# Reading a minibinder's interface with a DNA glycosylase

The starting design is a helical minibinder of 76 residues, modelled with its helices and a loop resting against a putative 3-methyladenine DNA glycosylase. Every structure and outcome here is a computed prediction, untested by experiment.

Target sequence: MSTNKTLNTTANKAYTPLPVSFYERAADTVAVDLLGRLLVRETPQGAMAARIVEVEAYFGEGDPASHACRGMTPRNAIMFGRAGRAYVYLNYGVHYLLNVVTGEEGCAGAVLLRAVEPVSGIELMMHNRPVKKITDLTNGPGKLTKALKVDINNNGTDMAHRGGGLFITAGIPEAVSIHKSPRIGISAGTNMLLRFSIRGNPYVSR

Starting design: MDEDDIDDITDPEELRRRVREILARRVRENARRMGRRAAVQQAVEQYKQNGIQAPLRLSPAEERAVRREFRAALRQ

Predicted complex (target, then binder):
Amino acid sequence: MSTNKTLNTTANKAYTPLPVSFYERAADTVAVDLLGRLLVRETPQGAMAARIVEVEAYFGEGDPASHACRGMTPRNAIMFGRAGRAYVYLNYGVHYLLNVVTGEEGCAGAVLLRAVEPVSGIELMMHNRPVKKITDLTNGPGKLTKALKVDINNNGTDMAHRGGGLFITAGIPEAVSIHKSPRIGISAGTNMLLRFSIRGNPYVSR
Amino acid sequence: MDEDDIDDITDPEELRRRVREILARRVRENARRMGRRAAVQQAVEQYKQNGIQAPLRLSPAEERAVRREFRAALRQ
Repeated sequence: MSTNKTLNTTANKAYTPLPVSFYERAADTVAVDLLGRLLVRETPQGAMAARIVEVEAYFGEGDPASHACRGMTPRNAIMFGRAGRAYVYLNYGVHYLLNVVTGEEGCAGAVLLRAVEPVSGIELMMHNRPVKKITDLTNGPGKLTKALKVDINNNGTDMAHRGGGLFITAGIPEAVSIHKSPRIGISAGTNMLLRFSIRGNPYVSR
Repeated sequence: MDEDDIDDITDPEELRRRVREILARRVRENARRMGRRAAVQQAVEQYKQNGIQAPLRLSPAEERAVRREFRAALRQ
């Protein structure tokens, strides 16, 4: 093998998934705690990792911006299920969006991943989504799923275990300033500050 | 024209307009496979579906206008 990247179709063995108990908390608590952690994607073509820099929290009842606001449907049932599962959905028929389910089973909650900073497997990400500037690669929720090859086949993946090729692990610790803001693209609940980002990070979508 | 640009749009009206442009283009191609009525209906449903966010709430008049826009795309 002539390069380190071709030696490693699985991510760093030291990466450990966040446990289900991490996700079993309220969506806004989980969202804040996800900032700075690595999102890991393992594919037959190689492993990719990126730091989470922007997220949004969604609840069920009491959150008019949430698909689950009026209760469970066949489409949103996963939001009411076991915490730590990926919820991947085709937005507007255009892009897949990646969420992780949070909270107690029976209570709707999820965190949308809006932007990530590439860390490893960048050549593969660039193959999946060619761009001229690296900051354009993953600075949006549809951009990051395309770059990381996340699609409908990842819906329901148990992100609290490695076997599904998609999980979140501890990020590299550093002091970060967190910016709280309204969620993007919603028509109700616009005064709720449920979008969290690493202040000043060039990959934040807004 | 890169469909990924919807991630760069923060203004809700601009975003919705861009989404309609993308779906209108797809309506022409999809009609060949599934028929004109079905392709328009699919585009309307896709337009309202917003991932984890609550579906777009369209008044009956707004939905008729969106459907009309997609039908018009078939004539181009």

On the binder's first helix, Asp4, Asp7 and Asp8 face a basic patch formed by target Arg129, Lys143 and Lys146. Binder Ile6 and the second and third helices gather around target Tyr92 through His95. The binder's central loop places Ile52 in a pocket lined by target Tyr58, Met79, Tyr87 and Asn99.

Each round makes substitutions in the best binder so far, called the reference. They carry forward only if the variant comes out ahead.

## The central loop and neighboring helices

Problem 1. What follows from changing Ile6 to Gln in the first helix and Pro55 to Glu in the loop?

Solution. Predicted binding is greatly reduced, and the variant cannot be placed reliably. Ile6 lies against target Val94 and His95, while Pro55 only grazes target His67. Polar glutamine may suit the valine surface poorly, but either substitution could be responsible.

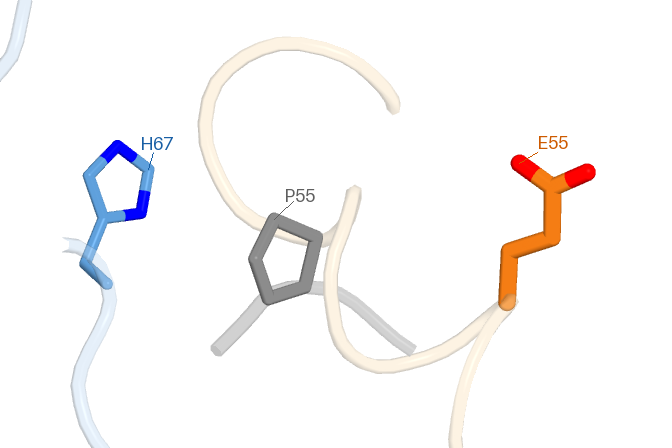
Pro55 to Glu near target His67, with the variant laid onto the earlier pose, the old side chain gray, the new one orange and target residues blue. Here and below, any dashes link polar atoms that lie close in one sampled model; the text follows the consensus of the predictions, so the two can differ.

Problem 2. How does the binder fare with Tyr47 to Ile in the third helix, plus Gln53 to Leu and Ala54 to Met in the loop?

Solution. Computed binding goes down. Gln53 hydrogen-bonds to target Tyr58 and the Ile184 backbone. Leucine still touches that tyrosine but can make neither bond, and it loses contact with target Ile186. Binder Gln49 also lets go of target Tyr89. These losses probably outweigh Met54's new packing against target Pro64 and Ala65. Position 47 stays peripheral.

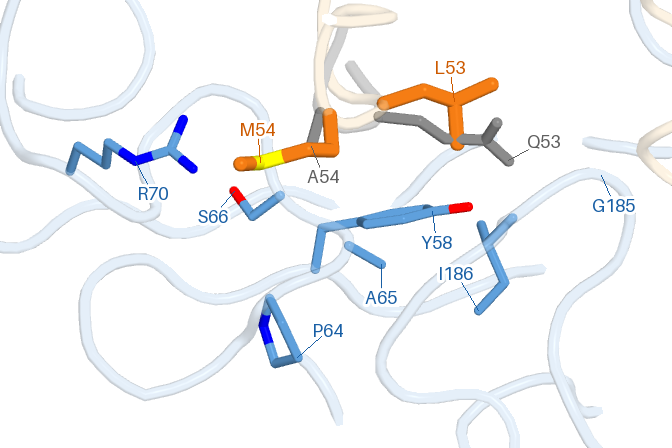
Gln53 to Leu and Ala54 to Met, with target Tyr58, Pro64, Ala65 and Ile186.

Problem 3. What do Arg26 to Met in the second helix and Gln46 to His in the third do?

Solution. The variant comes out ahead in the prediction and becomes the reference. His46 keeps glutamine's contact with target Gly93 and adds Tyr92, whereas Met26 gives up a hydrogen bond to that glycine's backbone. Binder Asp5 gains a salt bridge with target Arg129. Histidine's ring meeting the tyrosine is a plausible benefit, though neither substitution is tested alone.

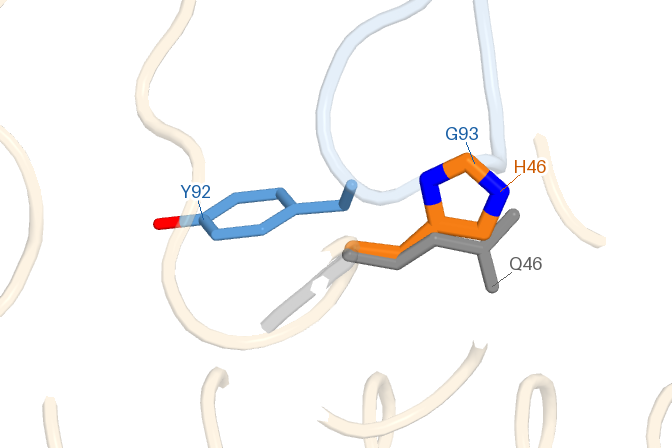
Gln46 to His beside target Tyr92 and Gly93.

Problem 4. What happens with Glu3 to Val in the first helix, Val19 to Thr in the second and Gly51 to Leu in the loop?

Solution. Computed binding drops sharply, leaving no trustworthy placement. In the reference, Gly51's backbone hydrogen-bonds to target Arg75 and Asn91, Val19 rests on target Tyr92, and Glu3 skims target Val94. Leucine may crowd the loop, and threonine may weaken a nonpolar contact.

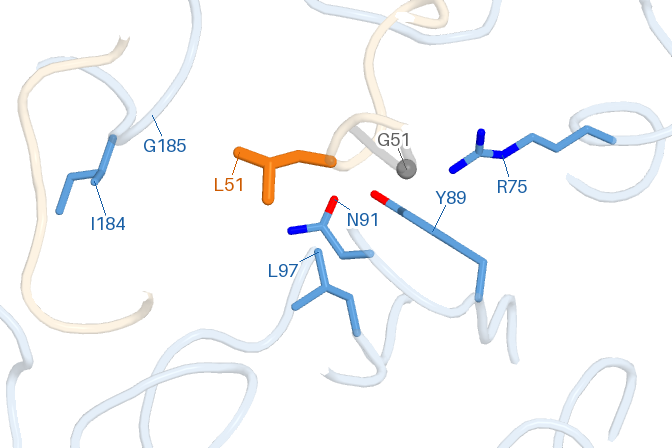
Gly51 to Leu, with target Arg75, Tyr89 and Asn91.

Problem 5. How does the loop respond to Ile52 to Phe and Ala54 to Pro?

Solution. This pair falls far behind in the prediction. Phe52 reaches additional target residues, including Leu112, but proline lacks an amide hydrogen, and position 54's backbone bond to target Ala65 disappears. Binder Gln53 also loses its hold on target Tyr58. The extra bulk or the proline may shift the loop out of register.

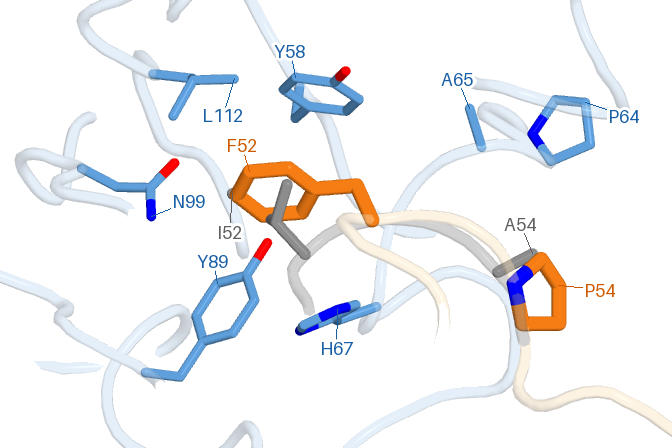
Ile52 to Phe and Ala54 to Pro, with target Tyr58, Ala65, His67 and Leu112.

## The rim of the pocket

Problem 6. What is the effect of Ile9 to Tyr, just after the first helix, with Arg57 to Thr in the central loop?

Solution. Predicted binding is much reduced, and no dependable complex emerges. Ile9's backbone bonds to target Arg206, while Arg57 sits near the similarly charged target Arg70. Removing that repulsion might be expected to help, so suspicion falls on the bulky tyrosine, but the contacts cannot settle it.

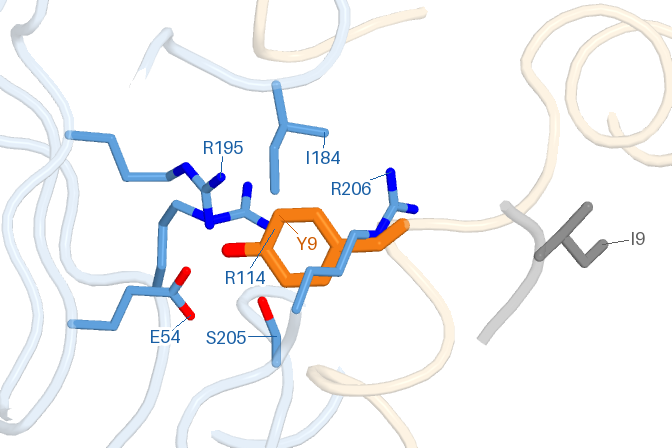
Ile9 to Tyr, laid onto the earlier pose, with target Arg114, Ile184 and Arg206.

Problem 7. Where do Ile22 to Val in the second helix, and His46 to Tyr and Tyr47 to Ile in the third, leave the design?

Solution. It lands well behind the reference in the prediction. Yet position 22 still meets target Val94, position 46 still covers target Tyr92 and Gly93, and position 47 remains marginal. Binder Gly51 trades a backbone bond to target Arg75 for one to His67. These small differences do not explain so large a loss.

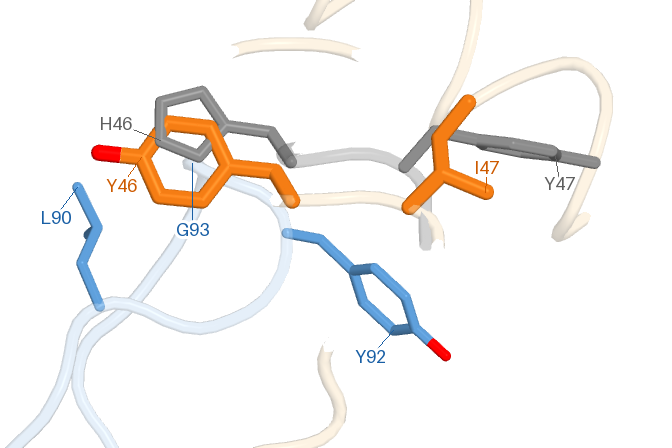
His46 to Tyr and Tyr47 to Ile near target Leu90, Tyr92 and Gly93.

Problem 8. What comes of Met26 to Arg in the second helix, Glu45 to Asp in the third and Gln49 to Asp in the loop?

Solution. Computed binding goes up, and all three substitutions enter the reference. Where Gln49 only brushes the target, Asp49 forms a salt bridge with target Arg75. The restored Arg26 regains its bond to the backbone of target Gly93, while Asp45 has no lasting contact. Both the charge pairing and the recovered bond may contribute.

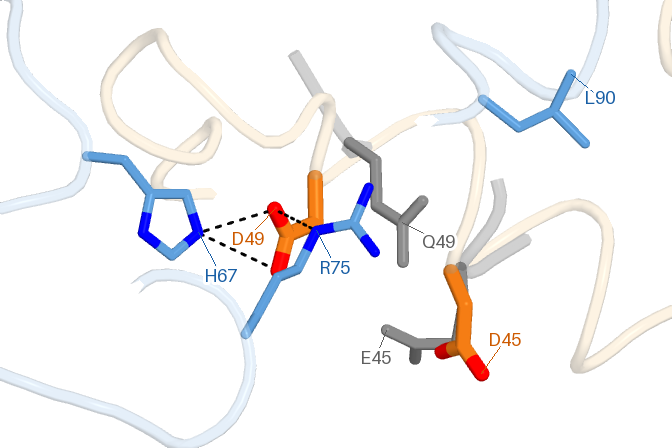
Gln49 to Asp and Glu45 to Asp, with target His67, Arg75 and Leu90.

## The pocket and its flanking residues

Problem 9. What results from Asp7 to Ser in the first helix and Ile52 to Arg in the loop?

Solution. There is a large fall in predicted binding. Ser7 loses aspartate's hydrogen bonds to the backbone of target Gly142 and Lys143, and binder Asp4 loses its salt bridges. Arg52 pairs with target Glu56, but abandons isoleucine's packing partners and approaches the positive target Arg114. The new charge pair probably cannot repay these costs.

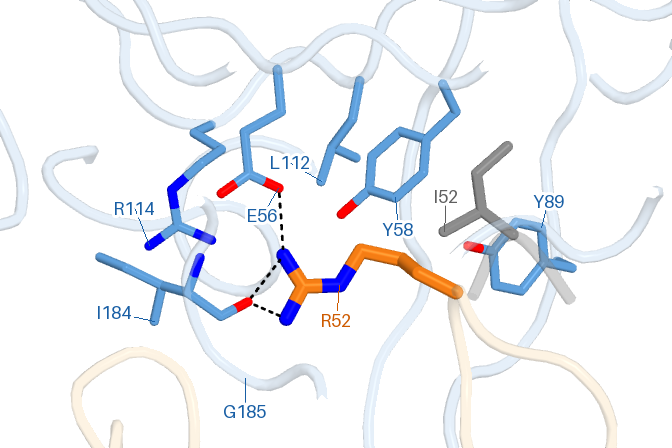
Ile52 to Arg among target Glu56, Tyr58, Tyr89 and Arg114.

Problem 10. How do the loop substitutions Ile52 to Thr and Ala54 to Tyr compare with the reference?

Solution. Computed binding goes down steeply. The smaller, more polar threonine loses isoleucine's packing in the pocket. Tyr54 leans on target Pro64 but lacks the backbone bond to target Ala65, and binder Gln53 loses its hydrogen bonds. The loop appears to be unseated along several residues.

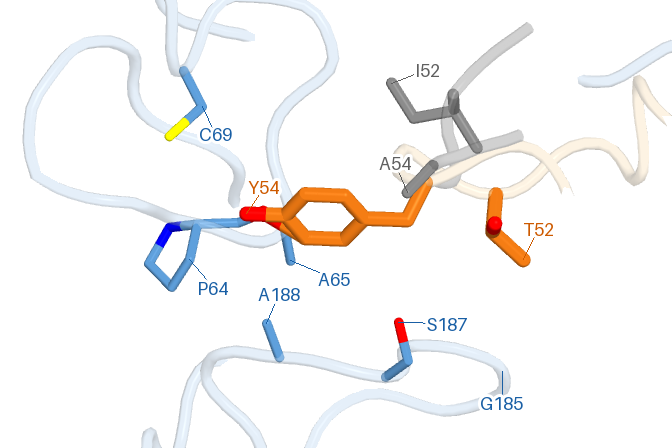
Ile52 to Thr and Ala54 to Tyr, with the old binder laid onto the new pose near target Pro64, Ala65 and Gly185.

Problem 11. What about Ile6 to Met and Arg26 to Leu in the helices, with Ile52 to Leu in the loop?

Solution. Predicted binding is reduced. Leu52 keeps the pocket contacts and adds target Tyr89 and Ala110, and Met6 extends to target Tyr92. Leu26, however, loses the bond to target Gly93. That is an uncertain explanation, since round 3 gives up the same bond and still advances. Touching more residues need not mean fitting better.

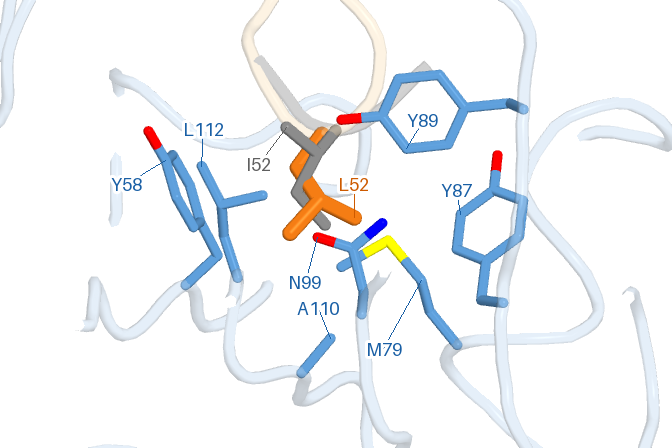
Ile52 to Leu among target Tyr58, Met79, Tyr87, Tyr89 and Ala110.

Problem 12. What if Ile52 to Ser accompanies Ala54 to Tyr?

Solution. The variant trails by a wide margin in the prediction. Ser52 hydrogen-bonds to target Tyr89 but forfeits the pocket packing and the backbone bond to target His67. Tyr54 bonds to the backbone of target Pro64 and Ala65, while binder Gln53 releases target Ile184 and Ile186. New polar contacts seem a poor exchange for a filled pocket, although Tyr54, shared with round 10, could also be at fault.

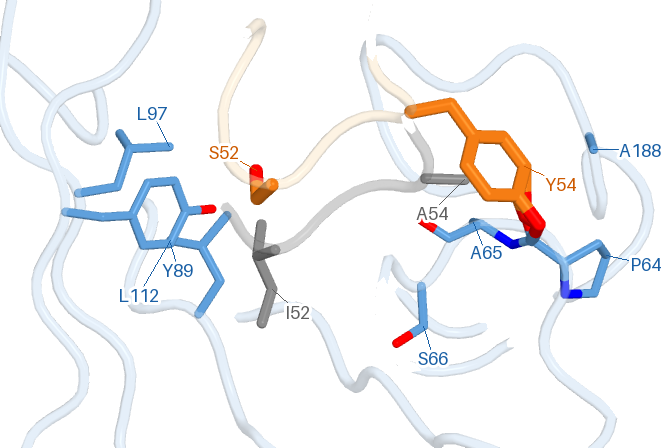
Ile52 to Ser and Ala54 to Tyr, with target Pro64, Ala65, Tyr89 and Ala188.

Problem 13. What do His46 to Ala in the third helix and Gly51 to His in the loop produce?

Solution. Computed binding is far lower. Alanine scarcely reaches target Tyr92 and Gly93. His51 engages target Arg75 and Tyr89, but binder Ile52 loses target Met79 and Asn99. As in round 4, a large side chain at position 51 may displace the loop, though the lost packing at position 46 may matter too.

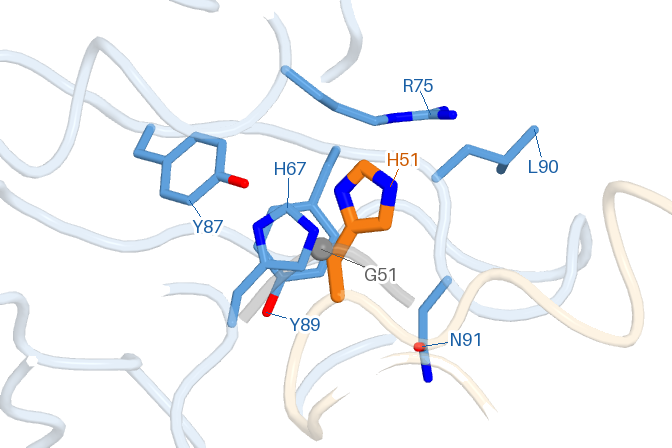
Gly51 to His beside target Arg75, Tyr89 and Asn91.

Problem 14. How does Ile6 to Glu in the first helix fare alongside Gly51 to Ser and Ile52 to Arg in the loop?

Solution. Predicted binding falls heavily, and the binder's position becomes uncertain. Charged side chains replace both the isoleucine against target Val94 and the one in the pocket. Burying them is probably costly, and serine may restrict a backbone that glycine leaves flexible.

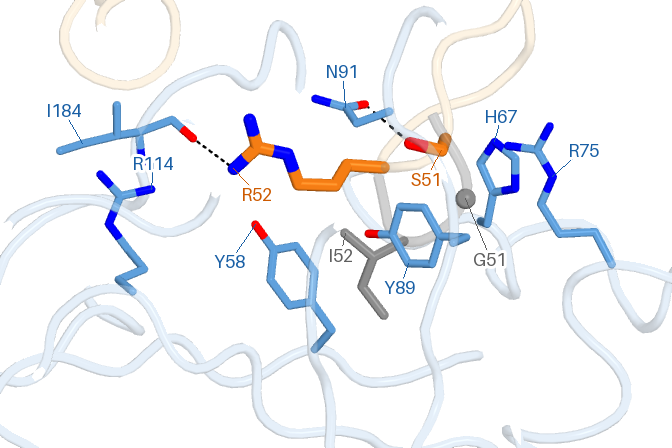
Ile52 to Arg and Gly51 to Ser, with target Tyr58, His67, Tyr89 and Arg114.

Problem 15. What is the outcome of Tyr47 to Phe in the third helix, with Asn50 to Pro and Gln53 to Arg in the loop?

Solution. The prediction puts this variant far behind. Arg53 retains most of glutamine's contacts but not its hydrogen bond to target Tyr58. Pro50 still rests on target Tyr92, and Phe47 stays marginal. Farther away, binder Asp4 loses its salt bridge with target Lys146. Those losses, or strain from proline, may account for the decline.

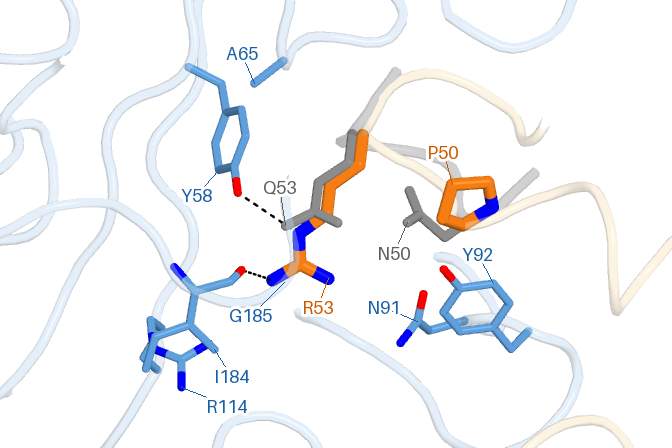
Gln53 to Arg and Asn50 to Pro, with target Tyr58, Tyr92 and Ile184.

## The basic patch

Problem 16. What follows from Asp8 to Asn in the first helix and Val40 to Ile in the third?

Solution. Predicted binding is improved, and both substitutions are kept. Asn8 exchanges a salt bridge with target Lys143 for a hydrogen bond, and also bonds to the backbone of target Asn139 and Ser205. Its amide can donate hydrogen bonds, which a carboxylate cannot. Binder Asp2 gains a salt bridge with target Arg129. Ile40 makes no persistent contact, so Asn8 is the likelier contributor, though it is not isolated.

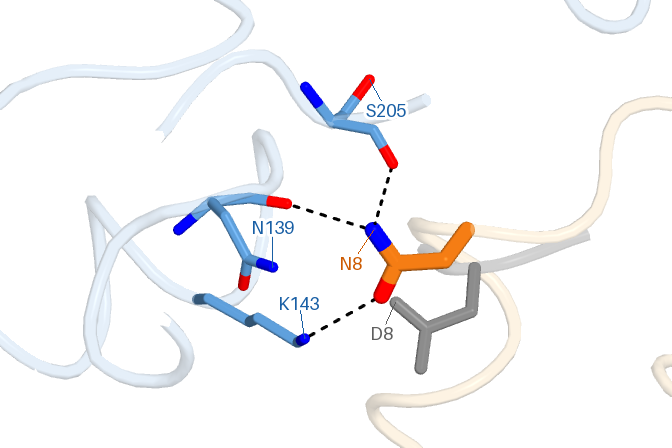
Asp8 to Asn with target Asn139, Lys143 and Ser205.

## The whole interface

The round 16 design is the best overall, far ahead of the start in predicted binding and with a confidently modelled interface. It carries Asp8 to Asn, Val40 to Ile, Glu45 to Asp, Gln46 to His and Gln49 to Asp.

Final design: MDEDDIDNITDPEELRRRVREILARRVRENARRMGRRAAIQQAVDHYKDNGIQAPLRLSPAEERAVRREFRAALRQ

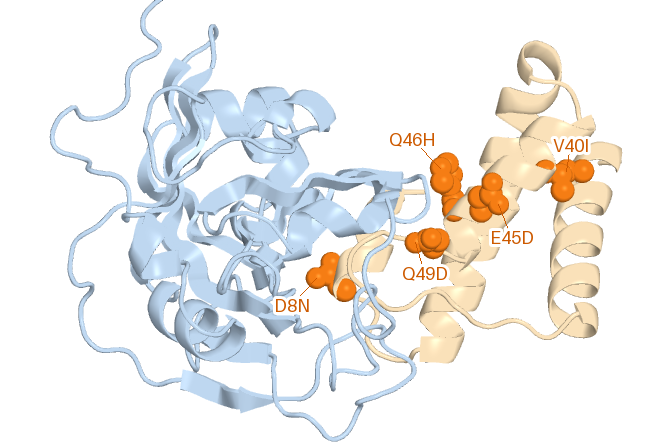
The final complex, with the target pale blue, the binder pale orange and side chains that differ from the start as orange spheres.

The predictions favor a binder loop with a medium-sized hydrophobic residue, Ile52, in the pocket. Around it they favor small Gly51 and Ala54, a hydrogen-bonding Gln53, backbone bonds to target His67 and Ala65, and an acidic residue at position 49 facing target Arg75.

On the helices, the favored design sets nonpolar Ile6, Val19 and Ile22, along with His46, against target Tyr92 through His95, while Arg26 bonds to the backbone there. Acidic Asp2, Asp4 and Asp7 meet the basic patch, accompanied by an amide at position 8.

Because substitutions come in groups, the cautions are inferences. The predictions argue against small polar, charged or aromatic residues at position 52, bulk at 51 or 54, new prolines in the loop, and polar residues at 6. They also disfavor gaining a contact at the expense of those already held by Ile52 and Gln53.